# Changes to a helical minibinder against a Bacteroidota thioesterase

Target thioesterase: MHENHFMNHLGFVVGKIEPGFIEGELRIEQHHKQQIGFLHGGVVATLADLAAGFASFTLVKKNQTVVTAEMKVSYLNPGLGPVAFCKGFVLKAGQKLIFAEAEIFTENNGILTLIAKGSATYAVIDTPV

Starting binder, 67 residues: MSLKERFNEIASKLFELKLELYELAEKIQESRDGEEAEELREEFREIHDRKQELKQEAKEIIRRMFQ

Here is the predicted structure of the unmutated complex.
Amino acid sequence: MHENHFMNHLGFVVGKIEPGFIEGELRIEQHHKQQIGFLHGGVVATLADLAAGFASFTLVKKNQTVVTAEMKVSYLNPGLGPVAFCKGFVLKAGQKLIFAEAEIFTENNGILTLIAKGSATYAVIDTPV
Amino acid sequence: MSLKERFNEIASKLFELKLELYELAEKIQESRDGEEAEELREEFREIHDRKQELKQEAKEIIRRMFQ
Repeated sequence: MHENHFMNHLGFVVGKIEPGFIEGELRIEQHHKQQIGFLHGGVVATLADLAAGFASFTLVKKNQTVVTAEMKVSYLNPGLGPVAFCKGFVLKAGQKLIFAEAEIFTENNGILTLIAKGSATYAVIDTPV
Repeated sequence: MSLKERFNEIASKLFELKLELYELAEKIQESRDGEEAEELREEFREIHDRKQELKQEAKEIIRRMFQ
């Protein structure tokens, strides 16, 4: 049984997950695009949120979780291509706040384009009931 | 199924559910029929609950990987 082939059928996939760091990719489909064919801004923001959020969550303790306190996304270039990549990484993990970033790229014919940057602050809280 | 494979199955579903909720919110805002709007809000609640369940499962998998 070849587990690798299972992952090829998913749209969004996390390829790397390490303490404070996430790499993922999205196979871009028509429903991810806005009317003129660029990646929808909401899709780009979702990639940033998931990448930075999961990266931050890898660093909290068993009885803790994170909630987004602030997220800013700067849209740098149109998202064009069959694939998007995201990186999420923690810059600083304090006891009450985690500061993280996300980088979103699209790839087309071997050329990567940085299309957005995310900057996030997460509050570290005790896990509710 | 491995922890990483299970995590990716959940993460892929979470991604698409977040996009569905966004789309439903737009439809609710645009609806002019009270019965249609209430049906859309019921769908939104169901998808939101599903998303919350998957989000907790994703977090538990991450805890098992690193904690």

The site combines target helices (V43, T46, L47, L50, F54, F57), strands (F12 to I17, L26) and a loop (V60 to K62). The binder's first helix runs past target V14, F12 and H31 toward V43, while its second lies against target I17, F57 and the loop. All structures and binding effects described here come from computation, not measurement.

## 1. F15K

Binder F15, in the first helix, sits among target F12, L26, V43, T46, L47 and L50. With F15K, predicted binding deteriorates sharply versus the starting design. No reliable pose emerges, probably because a charged amine is costly to bury in this largely nonpolar pocket.

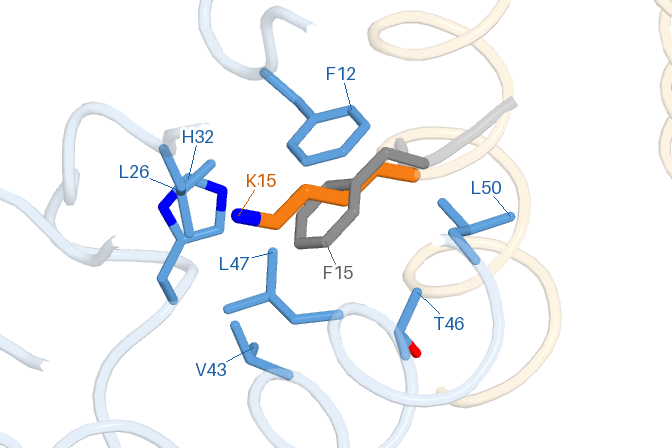
F15K overlaid on the earlier pose near target F12, L26 and L50, with the old side chain gray, the new one orange and target residues blue. Only one of the repeated predictions is pictured each time, with dashes for its possible hydrogen bonds; the text counts only contacts that most of the models share.

## 2. E9M

Binder E9, in the first helix, only grazes target F6 and L10. E9M, compared with the starting design, is predicted to roughly preserve affinity. Methionine merely brushes L10, so the position seems too peripheral for a nonpolar chain to help.

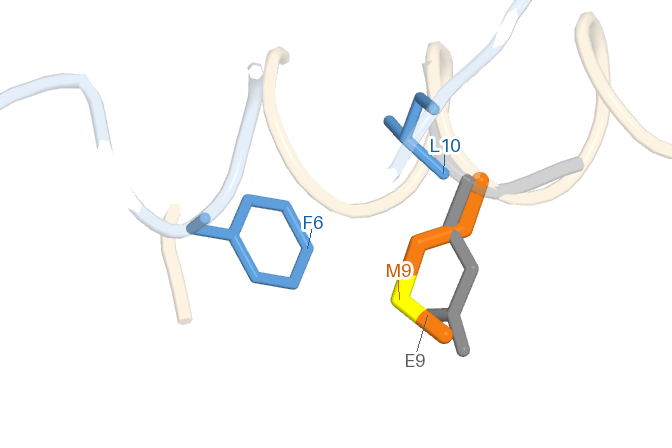
E9M beside target F6 and L10.

## 3. S12Y

Binder S12, in the first helix, rests against target L10. The likely effect of S12Y is that binding gets much weaker. The variant cannot be placed with confidence, and a plausible cause is that the ring does not fit where serine approaches the target loop.

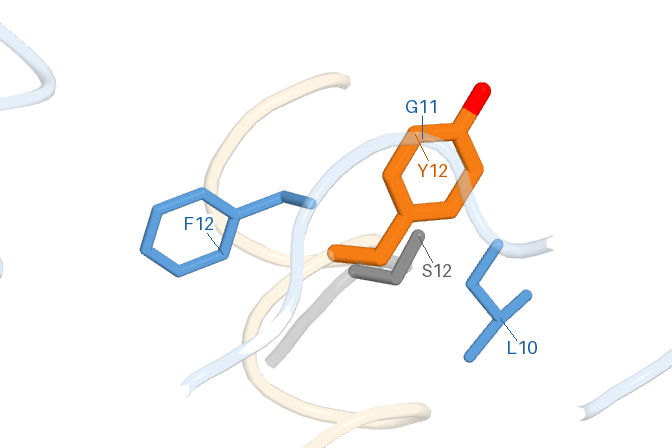
S12Y beside target L10, G11 and F12.

## 4. F7Y+E9A+F15M+F66Y

Binder F7 touches target V14, I17 and F54, E9 lies at the rim, and F15 fills its pocket. Binder F66, ending the second helix, covers target I17, E18, P19 and T58. Swapped into the starting design, these changes severely impair predicted binding. No dependable pose results. Losing the F15 ring may contribute, as may the added hydroxyls, but their effects cannot be separated.

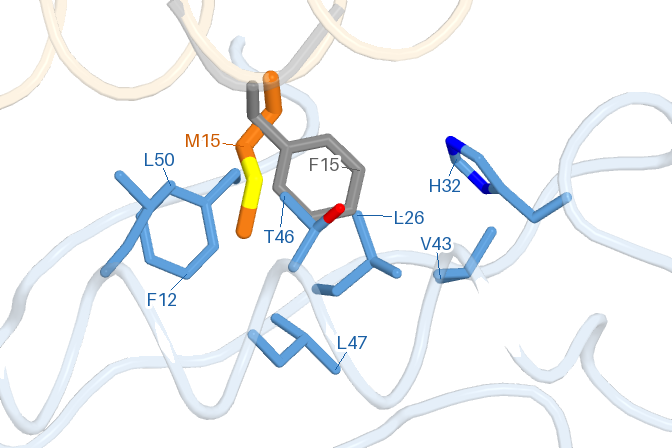
F15M overlaid on the earlier pose among target F12, L26, V43 and L50.

## 5. R63D

Binder R63, in the second helix, touches target F57 and hydrogen-bonds to T127 and the backbone of K62 and Q64. If R63D is engineered into this binder, the target is expected to find it a far tighter partner. Aspartate gives up those contacts and lies against target K62. Binder A11 now reaches target F54, and binder K55 meets target F57 and the V66 backbone, while binder A58 and K59 lose their links to target F54 and T65, respectively.

A negative charge probably suits a loop bearing K61 and K62 better than a positive one, although no salt bridge appears. R63D is carried forward.

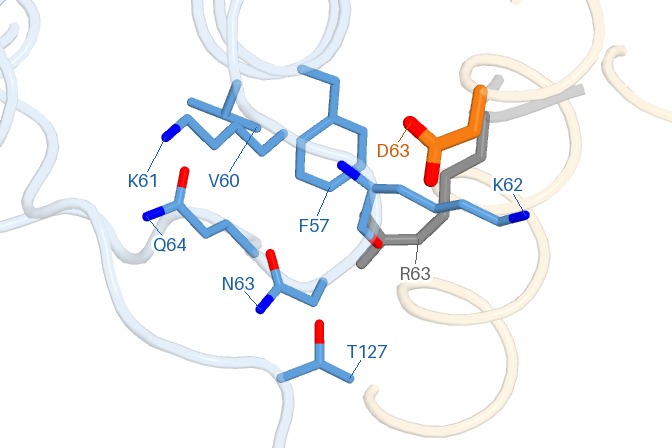
R63D beside target F57, K61, K62 and Q64.

## 6. F7L+K18Q+Y22Q+K55R

Binder F7 lies on target V14, I17 and F54. Binder K18 touches target T46 and L50 and forms a salt bridge with D49, binder Y22 rests on target G42, and binder K55 holds target F57 and the V66 backbone. Against the best design so far, this combination likely wins on binding.

Binder Q22 hydrogen-bonds to target T46 and the G42 backbone, and R55 keeps the lysine's contacts. Binder L7 makes only light contact, and Q18 retains just target T46. The new hydrogen bonds may outweigh these losses, but no single change can be credited. All four are carried forward.

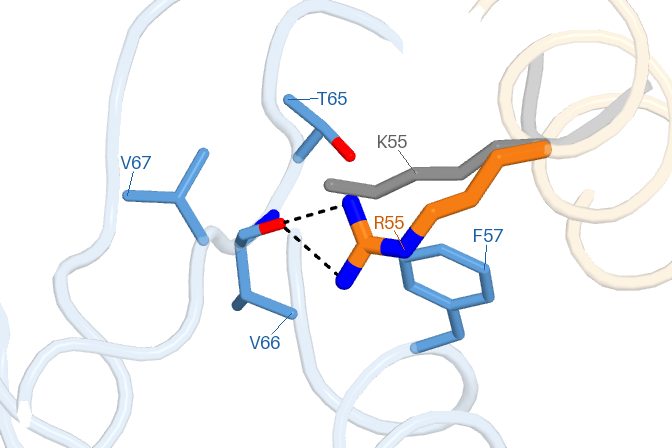
K55R beside target F57, T65 and V66.

## 7. K59W

Binder K59, in the second helix, lies along target F57 and V60 and hydrogen-bonds to the backbone of K61 and Q64. With K59W, modelled binding deteriorates greatly versus the best design so far. Tryptophan touches target F57, V60 and T65 but makes neither hydrogen bond, and binder D63 leaves target K62. The loop seems to suit a slender, flexible donor better than a bulky ring.

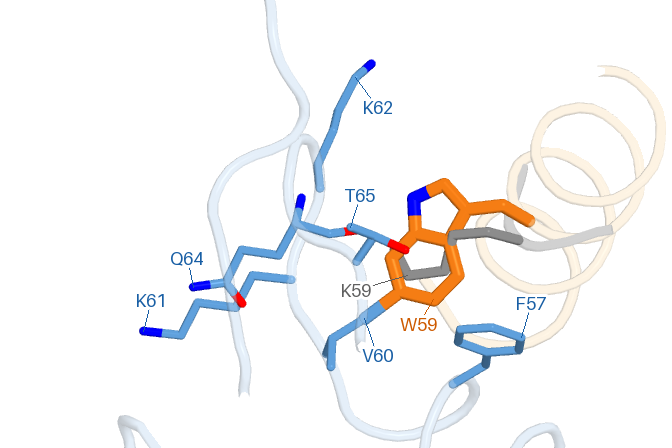
K59W beside target F57, V60, K61 and Q64.

## 8. F15Y

Binder F15 still occupies the pocket lined by target F12, L26, L47 and L50. F15Y, compared with the best design so far, is predicted to reduce affinity greatly. Tyrosine keeps only target V43 and T46, and binder E16 loses its hydrogen bonds to target H31 and H32. The pocket apparently cannot accommodate the hydroxyl, which may unseat the neighboring residue too.

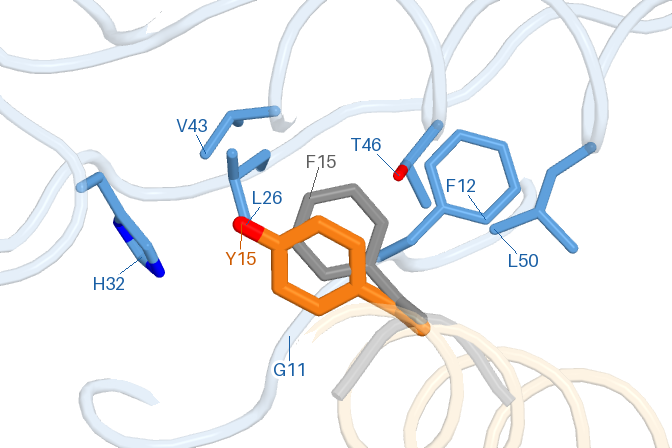
F15Y among target F12, L26, H32, V43 and T46.

## 9. R55L

Binder R55, in the second helix, touches target F57 and hydrogen-bonds to the V66 backbone. The likely effect of R55L is that binding gets neither appreciably stronger nor weaker. Leucine keeps the F57 contact without the hydrogen bond, while binder S12 bonds to the target G11 backbone and binder Q56 reaches target T127. Covering F57 may be what matters here, or the new contacts may compensate. R55 is retained.

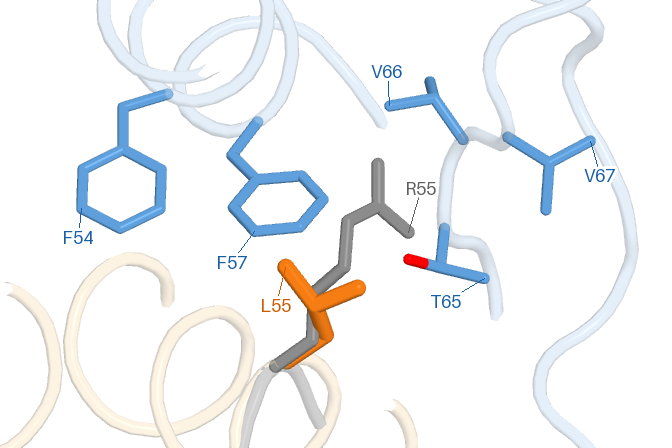
R55L beside target F54, F57 and V66.

## 10. K59H

Binder K59 spans target F57 and V60 to reach the backbone of K61 and Q64. Swapped into the best design so far, K59H strongly impairs predicted binding. Histidine still touches F57 and V60 and bonds to the backbone of V60 and Q64, though no longer K61. So modest a shift hardly explains the size of the loss, but lysine's reach, flexibility or charge may matter.

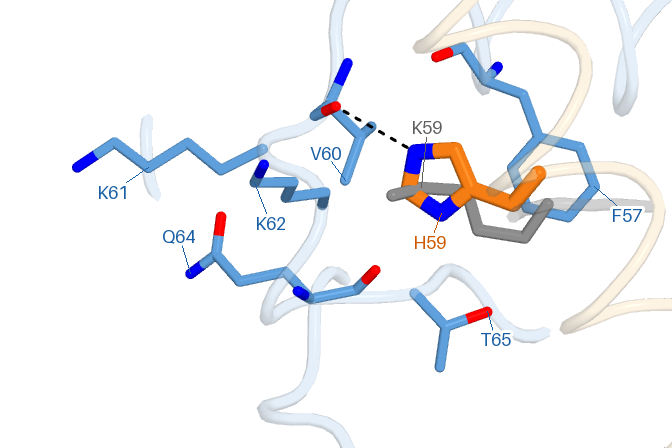
K59H beside target F57, V60, K61 and Q64.

## 11. F15A+Q18E+K59R+F66L

Binder F15 fills the pocket, Q18 touches target T46, K59 holds the target loop, and F66 covers target I17 to P19 and T58. With these changes, the target is predicted to find the binder a much looser partner.

Binder A15 scarcely reaches target T46 and L50, and L66 loses target P19. Binder E18 stays on target T46, and R59 keeps the loop hydrogen bonds, but binder E16 and Q22 lose theirs to the target histidines and G42. The emptied pocket is a plausible cause, though it is not tested alone.

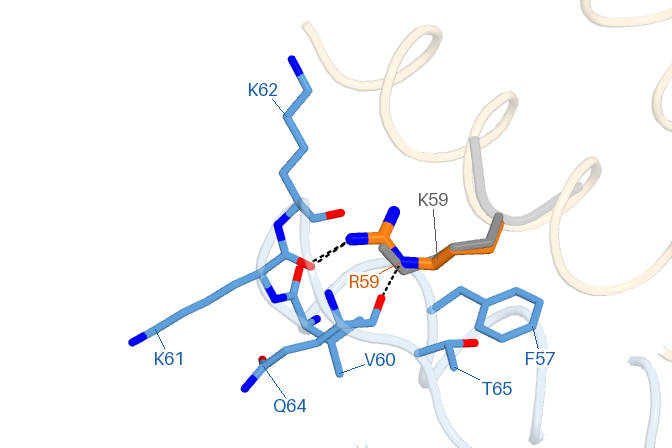
K59R beside target F57, V60, K61, Q64 and T65.

## 12. Q18E+L19F+Q56E+K59R

Binder Q18 and L19 touch target T46 and V43, respectively, Q56 grazes target T127, and K59 holds the loop. Against the best design so far, this set likely loses on binding by a wide margin.

Binder F19 adds contact with target H32, E56 remains marginal, and R59 bonds to the target K62 and Q64 backbone. Binder E16 again loses the histidines, and Q22 its bond to target G42. Crowding by F19 or repulsion between E18 and target D49 could contribute, but neither is isolated.

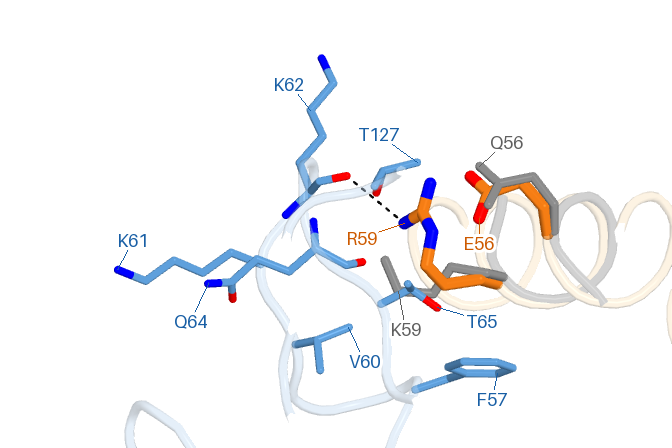
K59R and Q56E beside target F57, K62, Q64 and T127.

## 13. E9I+L19H+Q22N+I62L

Binder E9 now touches target F6, L19 rests on target V43, and Q22 bonds to target G42 and T46. Binder I62, in the second helix, nestles among target I17, F54, F57 and T58. With these changes, computed binding deteriorates versus the best design so far.

Binder I9 keeps target F6, but H19 leaves V43, the shorter N22 makes no hydrogen bonds, and L62 retains only F54 and F57. Binder E16 also releases the histidines. Several small losses of fit may add up.

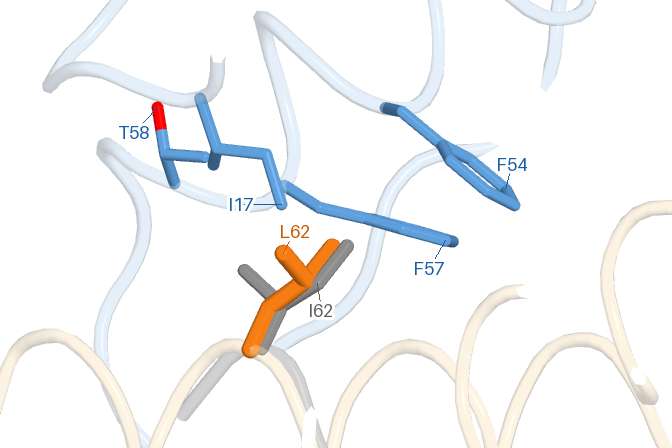
I62L among target I17, F54, F57 and T58.

## 14. K4F+N8P+F15I+F66W

Binder K4 and N8, early in the first helix, hydrogen-bond to the target backbone at G15 and V14, respectively. Binder F15 fills the pocket, and F66 covers target I17 to P19 and T58. This combination, compared with the best design so far, is predicted to reduce affinity sharply.

Both strand hydrogen bonds vanish, as do those of binder Q22. Binder I15 reaches only target L26, V43 and L50, while W66 keeps its predecessor's contacts. Proline may also distort the helix, so several causes are possible.

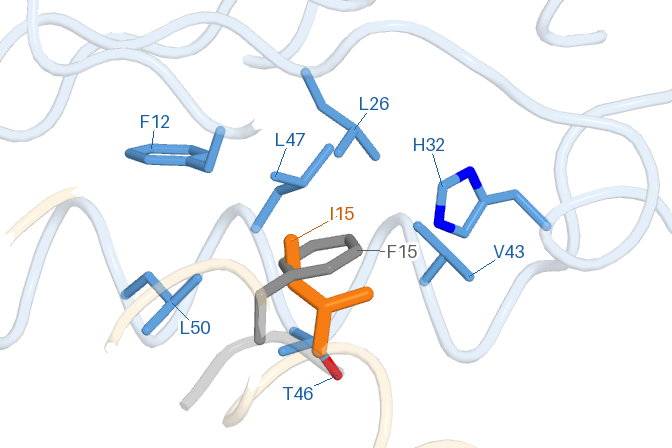
F15I among target F12, L26, V43 and L50.

## 15. K4E+Q18K+R55E+D63G

Binder K4 holds target V14 and G15, Q18 touches target T46, R55 meets target F57 and V66, and D63 lies against target K62. The likely effect of these changes is that binding gets weaker.

Binder K18 regains target L50 and the D49 salt bridge, but E4 and G63 make no lasting contact and E55 only skims target F57. The restored bridge apparently cannot offset the combined losses.

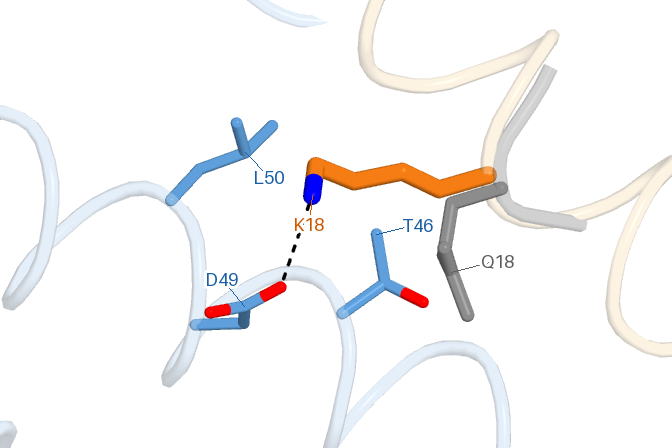
Q18K beside target T46, D49 and L50.

## 16. F15W

Binder F15 contacts target F12, L26, V43, T46, L47 and L50. Swapped into the best design so far, F15W severely impairs modelled binding. Tryptophan keeps all these neighbors and adds target H32, yet binder E16 loses its bonds to H31 and H32. The larger ring probably overfills the pocket and disturbs its polar rim.

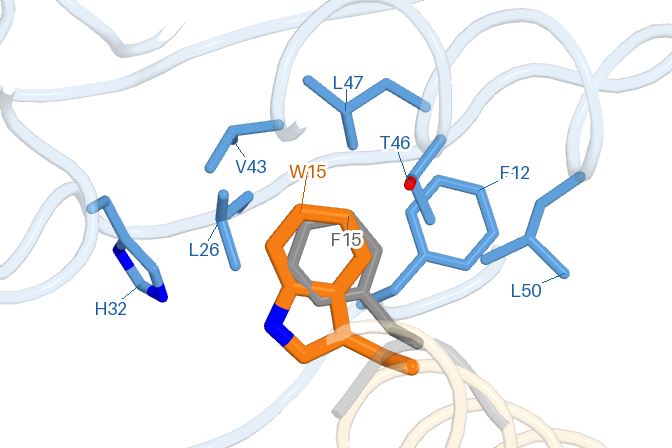
F15W among target F12, L26, H32, V43 and L50.

## The resulting design

The best design overall comes from round 6 and carries F7L+K18Q+Y22Q+K55R+R63D. It is predicted to bind far better than the starting design, with a confidently modelled interface.

Final binder: MSLKERLNEIASKLFELQLELQELAEKIQESRDGEEAEELREEFREIHDRKQELRQEAKEIIDRMFQ

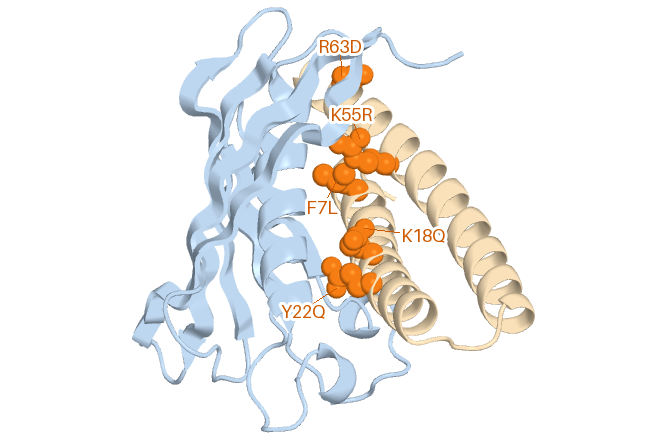
The final complex, with the target pale blue, the binder pale orange and side chains differing from the start as orange spheres.

## What the predictions favor

The predictions favor phenylalanine at binder position 15, in the pocket around target F12, L26 and L50. Charge, a hydroxyl and a larger ring are each disfavored there, and smaller nonpolar residues appear only in combinations that fare poorly. At the target's 60 to 64 loop, they favor lysine over rings at binder position 59 and aspartate over arginine at 63. Binder position 12 seems to need a small residue, whereas 9 tolerates methionine and 55 accepts leucine against target F57.

Less directly supported are the binder's polar contacts: K4 and N8 with the target strand, E16 with target H31 and H32, and Q22 with target G42 and T46. The same caution applies to the nonpolar cover from binder L19, I62 and F66. Changes that dislodge E16 consistently accompany weaker predicted binding, and bulk added merely to touch more of the target is best avoided.